The target is a DUF5753 domain-containing protein from Nocardiopsis, and the sequence shown may be a single domain of it. The site comprises a helical face, with both charged and hydrophobic side chains, and the neighbouring strands and loops.

Target sequence: MTIPGLLQTPEYARAVISGNGLVADEDELTTRVDARMFRKNVFTKSAPVTFWAVLDELALMRITPELSGQLDHLLEMGSRPNVGIQVLPIARGPHAAMNGNFVIMEFPPPDPPVVYLEAMSEEIYLEKPEEITRYQHVYDYVQAEALSVADSRQLIRDRLASL

Starting binder, an 83-residue miniprotein: GSPFDPRAVYRPSPEGESERFVEELAEDAKAFVRHIRRRKSLSAEVRRELIREILQTYRELVFILFGPEEAERRLREVIAELQ

Folding the sequences together gives this model.
């Protein structure tokens, strides 16, 4: 379980991409990190979209002290009015972890919703109505099992303090 | 508890602001594509993959802001300018 790419720092992204064994070259690694940051910046800094994410607590537990800036970044992102971040606590068990990483970006009509998926350094966008409806149902279930935004923020602060 | 409503949608829609943003994004995407093309240490397959990712990012944002017809039109224009 990793932090979603749209919420990653460059340092965290580099660690993830280098650790999956698919990239052998430092120039390729740097260029892939830059491409991920391009995508993140497009959707998070100036784009007029609202999104929310549910993070697995296990992803936070894997963050080492040298990558603690990733936790600071989550607190900063979650303070934005267009970003909601919730955490699935470990106590909920494996059922919640089976949903993987996804984000739903919803818009008022006529704009269609967009579902963003991330798997093994790939980003996938789903736009078909039946796919979106299925993921909205799964998301509603997962979000109900997650901590509130306020409690999630406190959990992230506590994890940061423990490093 | 939370004041955040995940179903709420924020969309700043001043026409000039969105247009300027998309024009700047097009320039940034083109610059990044040209940068990737110059990276001779990358395999041709890796370069194609990353270029596709950058252009798809551009397309998706234009789709969100202006709809599918504008996304296709502006993407074709960007691709033509990269020829």
């Amino acid at each position: 379980m990793t932090i979603p790419g749209l919420l990653q720092t460059p340092e965290y992204a580099r660690a993830v991409i280098s650790g999956n064994g698919l990239v052998a070259d430092e120039d390729e690694l740097t260029t892939r990190v830059d491409a991920r940051m391009f995508r993140k910046n497009v959707f998070t800094k100036s784009a007029p979209v609202t999104f929310w994410a549910v993070l697995d607590e296990l992803a936070l537990m894997r963050i080492t002290p040298e990558l603690s800036g990733q936790l600071d970044h989550l607190l900063e992102m979650g303070s934005r009015p267009n970003v909601g971040i919730q955490v699935l606590p470990i106590a909920r068990g494996p059922h919640a972890a089976m949903n993987g990483n996804f984000v739903i970006m919803e818009f008022p009509p006529p704009d269609p919703p967009v579902v963003y998926l991330e798997a093994m350094s790939e980003e996938i966008y789903l736009e078909k109505p039946e796919e979106i409806t299925r993921y909205q149902h799964v998301y509603d279930y997962v979000q109900a099992e997650a901590l509130s935004v306020a409690d999630s923020r406190q959990l992230i602060r506590d994890r940061l303090a423990s490093l | 508890g939370s004041p955040f409503d995940p179903r709420a949608v924020y969309r700043p829609s001043p026409e000039g602001e969105s247009e300027r943003f998309v024009e700047e994004l097009a320039e940034d995407a083109k610059a990044f594509v040209r940068h990737i093309r110059r990276r001779k240490s990358l395999s041709a397959e890796v370069r194609r993959e990353l270029i596709r990712e950058i252009l798809q990012t551009y397309r998706e944002l234009v789709f969100i802001l202006f709809g599918p017809e504008e996304a296709e039109r502006r993407l074709r224009e960007v691709i033509a300018e990269l020829q």

All structures and outcomes below are computed, and none has been checked by experiment. Replacements are always in the binder, and each variant is built on and compared with the best design so far.

The first variant combines R11Y, at a strand position without lasting target contact, and E53Y, where helix 2 grazes target A35. The predicted consequence is that binding worsens. Y53 lies against target A35 and R36, and Y11 brushes P48, but binder L25 and T57 both leave target V42. The new aromatic contacts may not repay that loss.

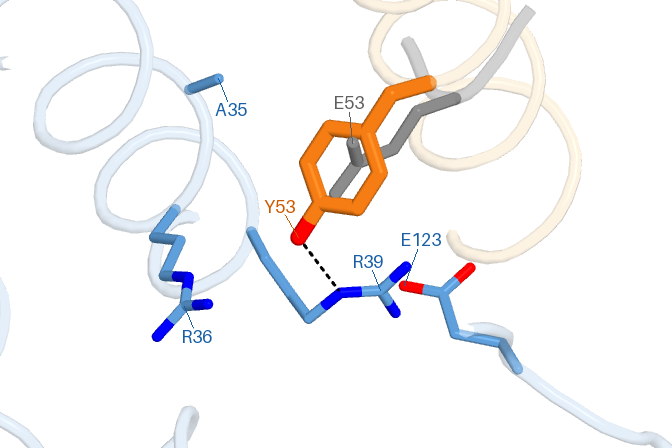
Binder E53Y near target A35, R36, R39 and E123, with the old side chain gray, the new one orange and target residues blue. The close-ups each come from a single predicted structure, whose polar contacts are dashed; the description keeps to bonds found in a majority of the models.

Next come Y10L, at a strand residue just touching target P48 and T50, and F21Y, where helix 1 rests on target S46 and A47. Together they are predicted to strengthen binding, and both are carried forward. In a shifted pose, Y21 hydrogen-bonds to the backbone of target V42, L10 lightly meets T50, F51 and E106, and binder R11 gains a backbone hydrogen bond to target T50. The added hydroxyl plausibly anchors helix 1, although neither replacement is tested alone.

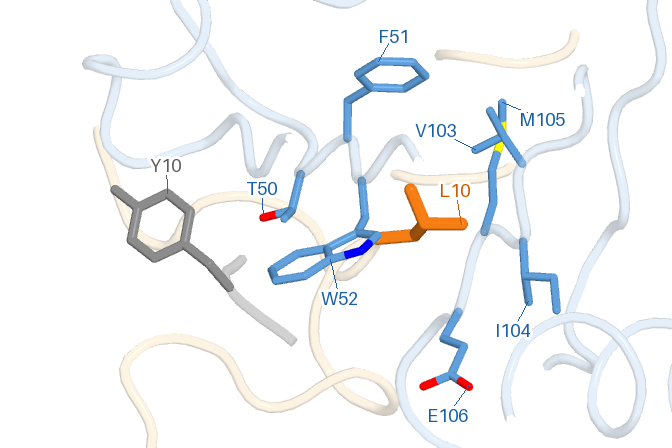
Y10L beside target T50, F51, W52 and V103 to E106, with the old binder overlaid on the new pose.

V9T alters a strand residue that hydrogen-bonds through its backbone to target T50 and lies against W52, while Q56A shortens a helix 2 residue grazing target Y125. The result is expected to be a poorer binder than the best design so far. Neither new residue keeps a contact, and binder R11 loses its bond to target T50. Threonine may be too polar to lie against W52.

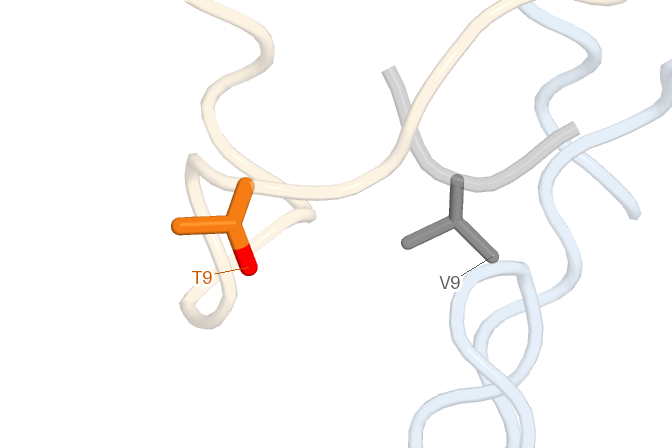
The V9T site, with the old binder overlaid on the new pose and no target residue close enough to draw.

A8Q changes a strand residue lightly touching target T50 and E106, and D28Y a helix 1 residue at the edge of target F38. The computed verdict is strongly detrimental. Y28 does settle against F38, but Q8 makes no contact, and binder R11 and L25 lose target T50 and V42, respectively. Either larger side chain could be displacing the binder.

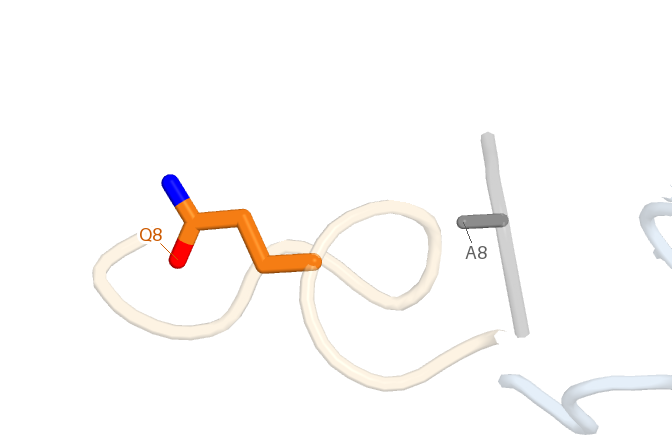
The A8Q site, with the old binder overlaid on the new pose and no target residue within drawing range.

V9I revisits the valine beside target T50 and W52, together with E49D, at a helix 2 glutamate salt-bridged to target R32. This variant behaves in the model as a compromised binder. Both positions lose their contacts. Aspartate is probably too short to reach R32, and since isoleucine detaches just as threonine does, polarity alone is unlikely to explain the behaviour of position 9.

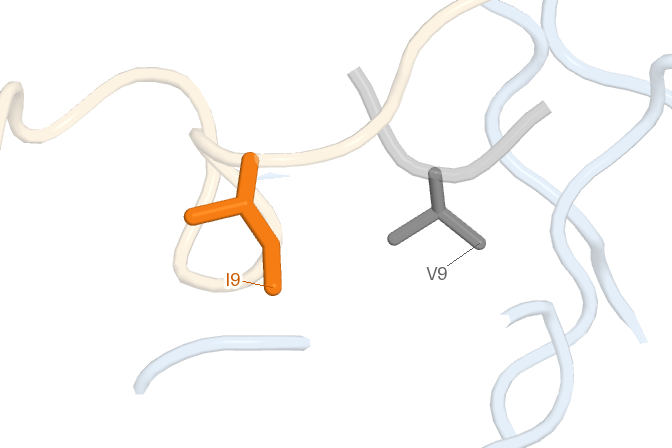
The V9I site, with the old binder overlaid on the new pose and no target residue near enough to show.

R11V and P12R replace the strand residues that bond to target T50 and lean on target P108, respectively. Here predicted binding worsens sharply. The strand repositions, with V11 pairing with the backbone of target I104 and E106, and R12 forming a salt bridge to E106. Binder R39, S41 and T57 lose contacts with the helical face, but the size of the decline is not readily explained.

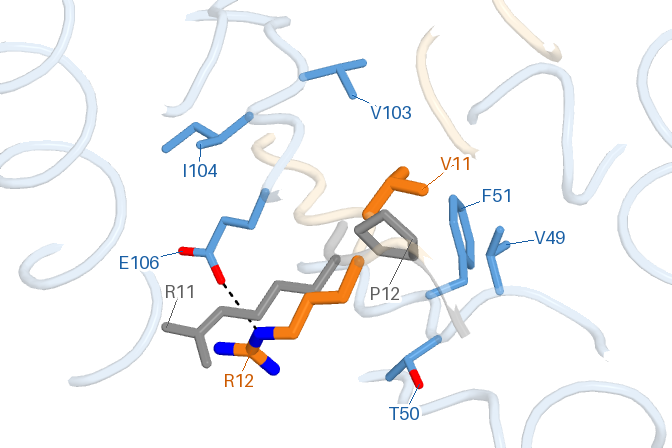
R11V and P12R among target V49, T50, F51, V103, I104 and E106, with the old binder overlaid on the new pose.

I36S changes a helix 1 residue that only skims target T31. It is expected to weaken binding greatly. S36 still skims T31, yet the pose moves and binder R7 and R11 lose their bonds to target D140 and T50. The isoleucine may mainly support the binder's own fold.

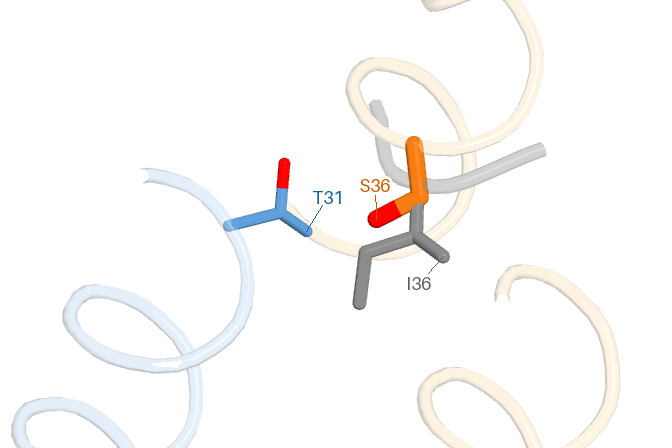
I36S next to target T31.

A29K enlarges a helix 1 residue in slight contact with target F38. This is predicted to be a far poorer binder than the best design so far. The model cannot place it reliably, so no new contacts can be described. A long, charged side chain may not fit so close to F38.

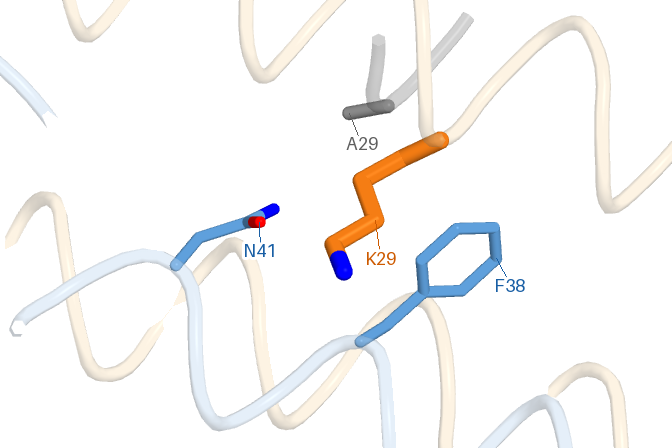
A29K near target F38 and N41.

E15D shortens a loop residue with no persistent target contact. The predicted verdict is heavily detrimental. D15 is equally detached, but the binder shifts and gives up contacts with target T50 and V42. Local contacts do not explain this result.

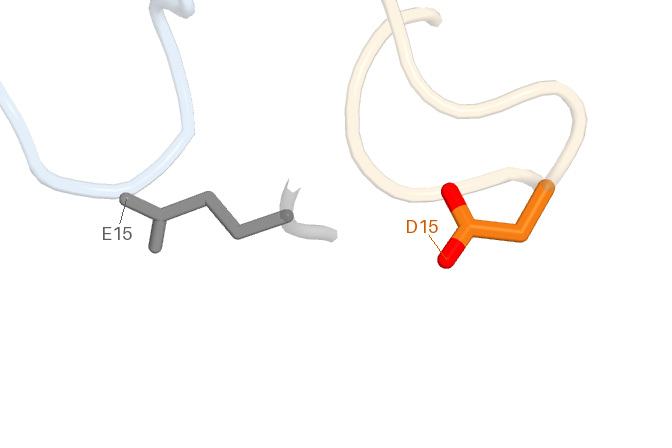
The E15D site, with the old binder overlaid on the new pose and no target residue close enough to draw.

F4E and G67L affect two loop residues, the first now resting on target V149 and the second clear of the target. The variant is modelled as a severely compromised binder. Neither new side chain engages the target. Charge replaces a hydrophobic contact, and leucine may strain a turn suited to glycine; either could be responsible.

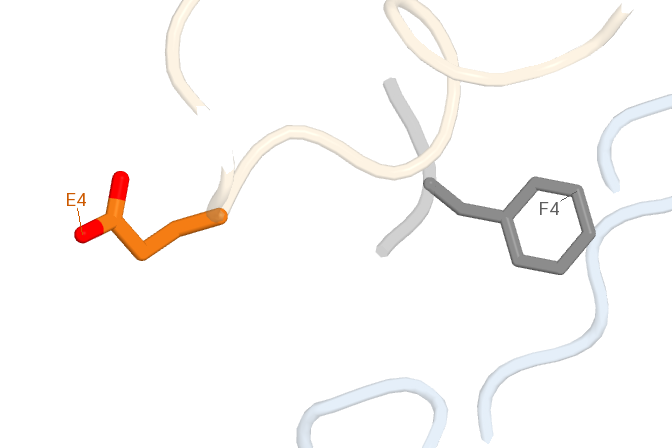
The F4E site, with the old binder overlaid on the new pose and no target residue within drawing range.

D28N and F32L both lie in helix 1, where D28 grazes target F38 and F32 covers target D34, A35 and F38. Computed binding worsens considerably. N28 meets F38 and hydrogen-bonds to target N41, but L32 no longer reaches A35 and the pose shifts. Leucine may fill this patch less well than an aromatic ring.

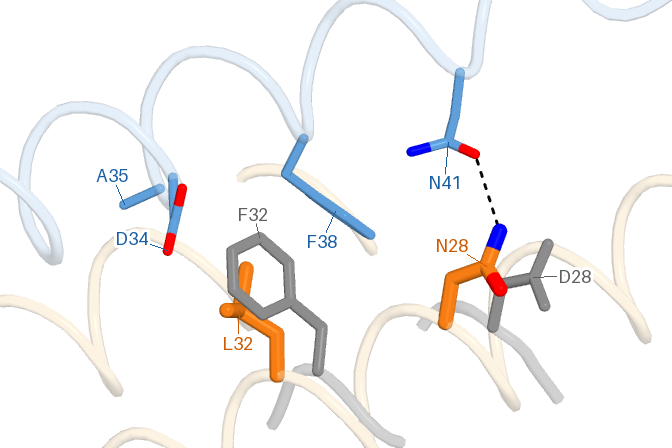
F32L and D28N beside target D34, A35, F38 and N41.

A8N and P12Y change the strand where it brushes target T50 and E106 and where it meets target P108. The pair is predicted to weaken binding markedly. Both positions lose touch with the target, as does binder R11 with T50. Every variant altering A8 or P12 fares badly, suggesting a need for compact residues, though each includes another change.

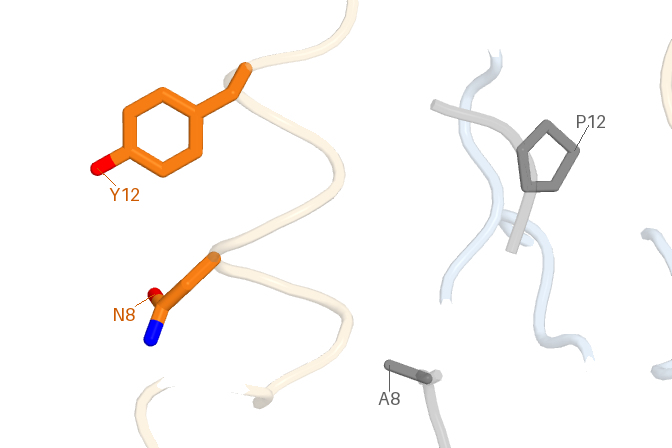
The P12Y and A8N sites, with the old binder overlaid on the new pose and no target residue near enough to show.

Y21F removes the hydroxyl bonded to the backbone of target V42, and L42T changes a loop residue lying over target D27, E28 and T31. The combination is predicted to bind less well than the best design so far. F21 moves to target P48, T42 hydrogen-bonds to D27 and T31, and binder L25 and T57 leave target F38. This fits an anchoring role for Y21 without isolating it.

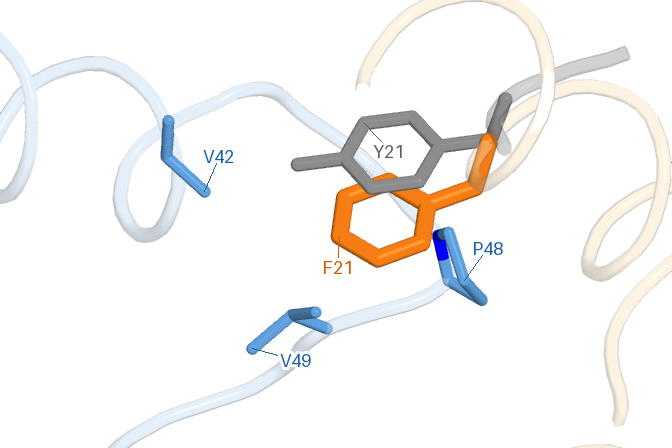
Y21F near target V42, P48 and V49, with the old binder overlaid on the new pose.

P6S replaces a loop proline in faint contact with target Y139 and Q143. The computed verdict is beneficial, and the replacement is kept. In the new pose, S6 touches target P4 and forms a backbone hydrogen bond with F102, while binder S2, P3 and F4 gain target E118, R39 and V103, respectively. Serine is more flexible than proline and has a backbone NH, which probably helps this segment settle into the target, even though binder R11 loses its bond to T50.

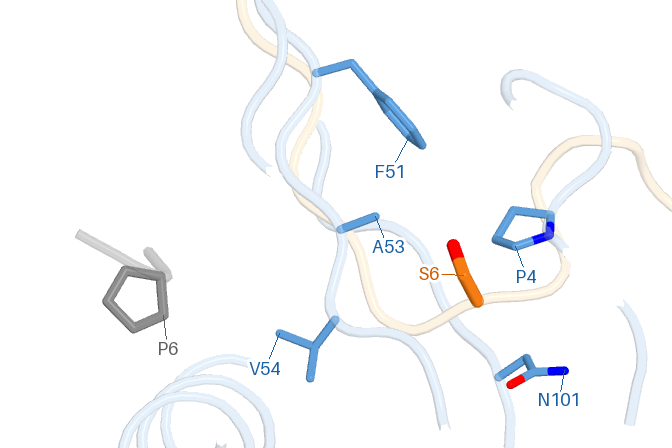
P6S among target P4, F51, A53, V54 and N101, with the old binder overlaid on the new pose.

R7F changes a loop residue now bonded to the backbone of target V54 and lying against F102 and Y139. It comes with F63R, at a helix 2 residue contacting target M105, F107, V114 and Y125. The variant behaves in the model as an improved binder, and both replacements are retained. F7 preserves the arginine's contacts and adds target V142, whereas R63 keeps only F107. A ring seems well suited to the hydrophobic pocket around position 7, but the two contributions cannot be separated.

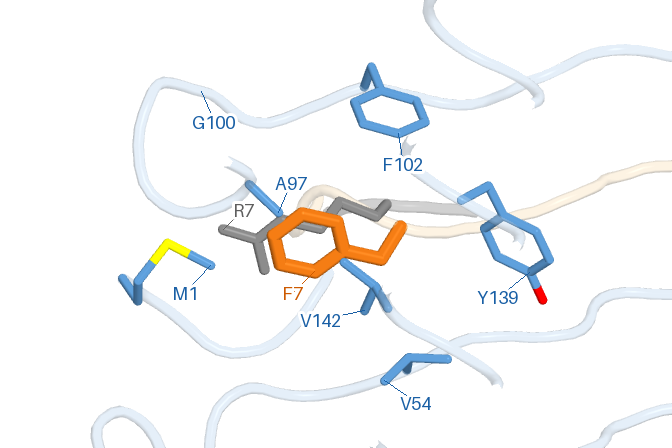
R7F surrounded by target M1, V54, A97, G100, F102, Y139 and V142.

D5Q alters a loop residue loosely surrounded by target M1 to G5, V54 to D56 and N101. Predicted binding holds about level, and the replacement is not adopted. Q5 lies against target N99 and G100, contacts that apparently offer no net advantage.

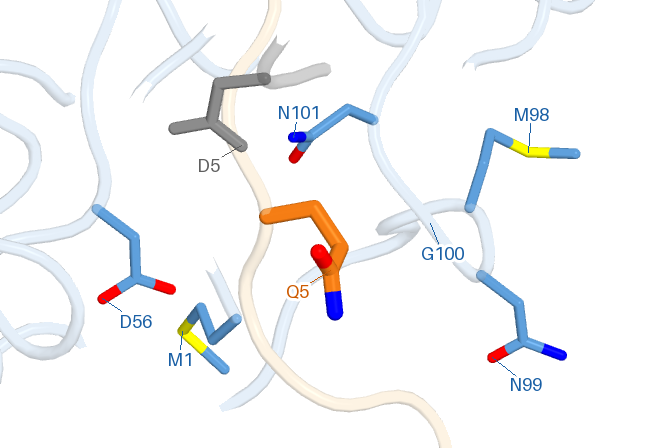
D5Q near target M1, D56 and M98 to N101, with the old binder overlaid on the new pose.

The best design overall carries P6S, R7F, Y10L, F21Y and F63R. It is predicted to bind far better than the starting design, with a confidently modelled interface.

Final sequence: GSPFDSFAVLRPSPEGESERYVEELAEDAKAFVRHIRRRKSLSAEVRRELIREILQTYRELVRILFGPEEAERRLREVIAELQ

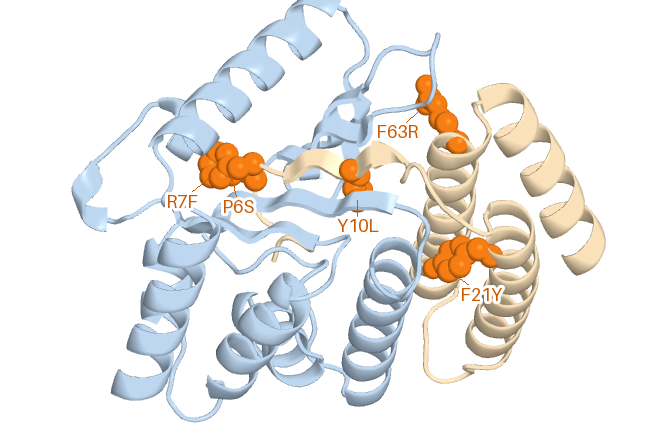
The final complex, with the target pale blue, the binder pale orange and side chains that differ from the start as orange spheres.

Against this target, the predictions favor a binder strand whose residues 7 to 11 make backbone hydrogen bonds with target T50, W52 and V54 on one side and F102, I104 and E106 on the other. They favor serine over proline at binder position 6, and the best design has an aromatic at 7, compact residues at 8, 9 and 12, and leucine at 10 among target F43, F51, V103 and M105.

On the helical face, they favor hydrophobic binder residues L25, F32, I54 and L61 around target F38 and V42, with Y21 supplying a hydroxyl to the target backbone. Binder R39 and E49 provide long, charged partners for target D27 and R32. The predictions argue against lysine at binder position 29, serine at 36 and even aspartate at 15, and against gaining a local contact at the cost of the hold on target F38 and V42.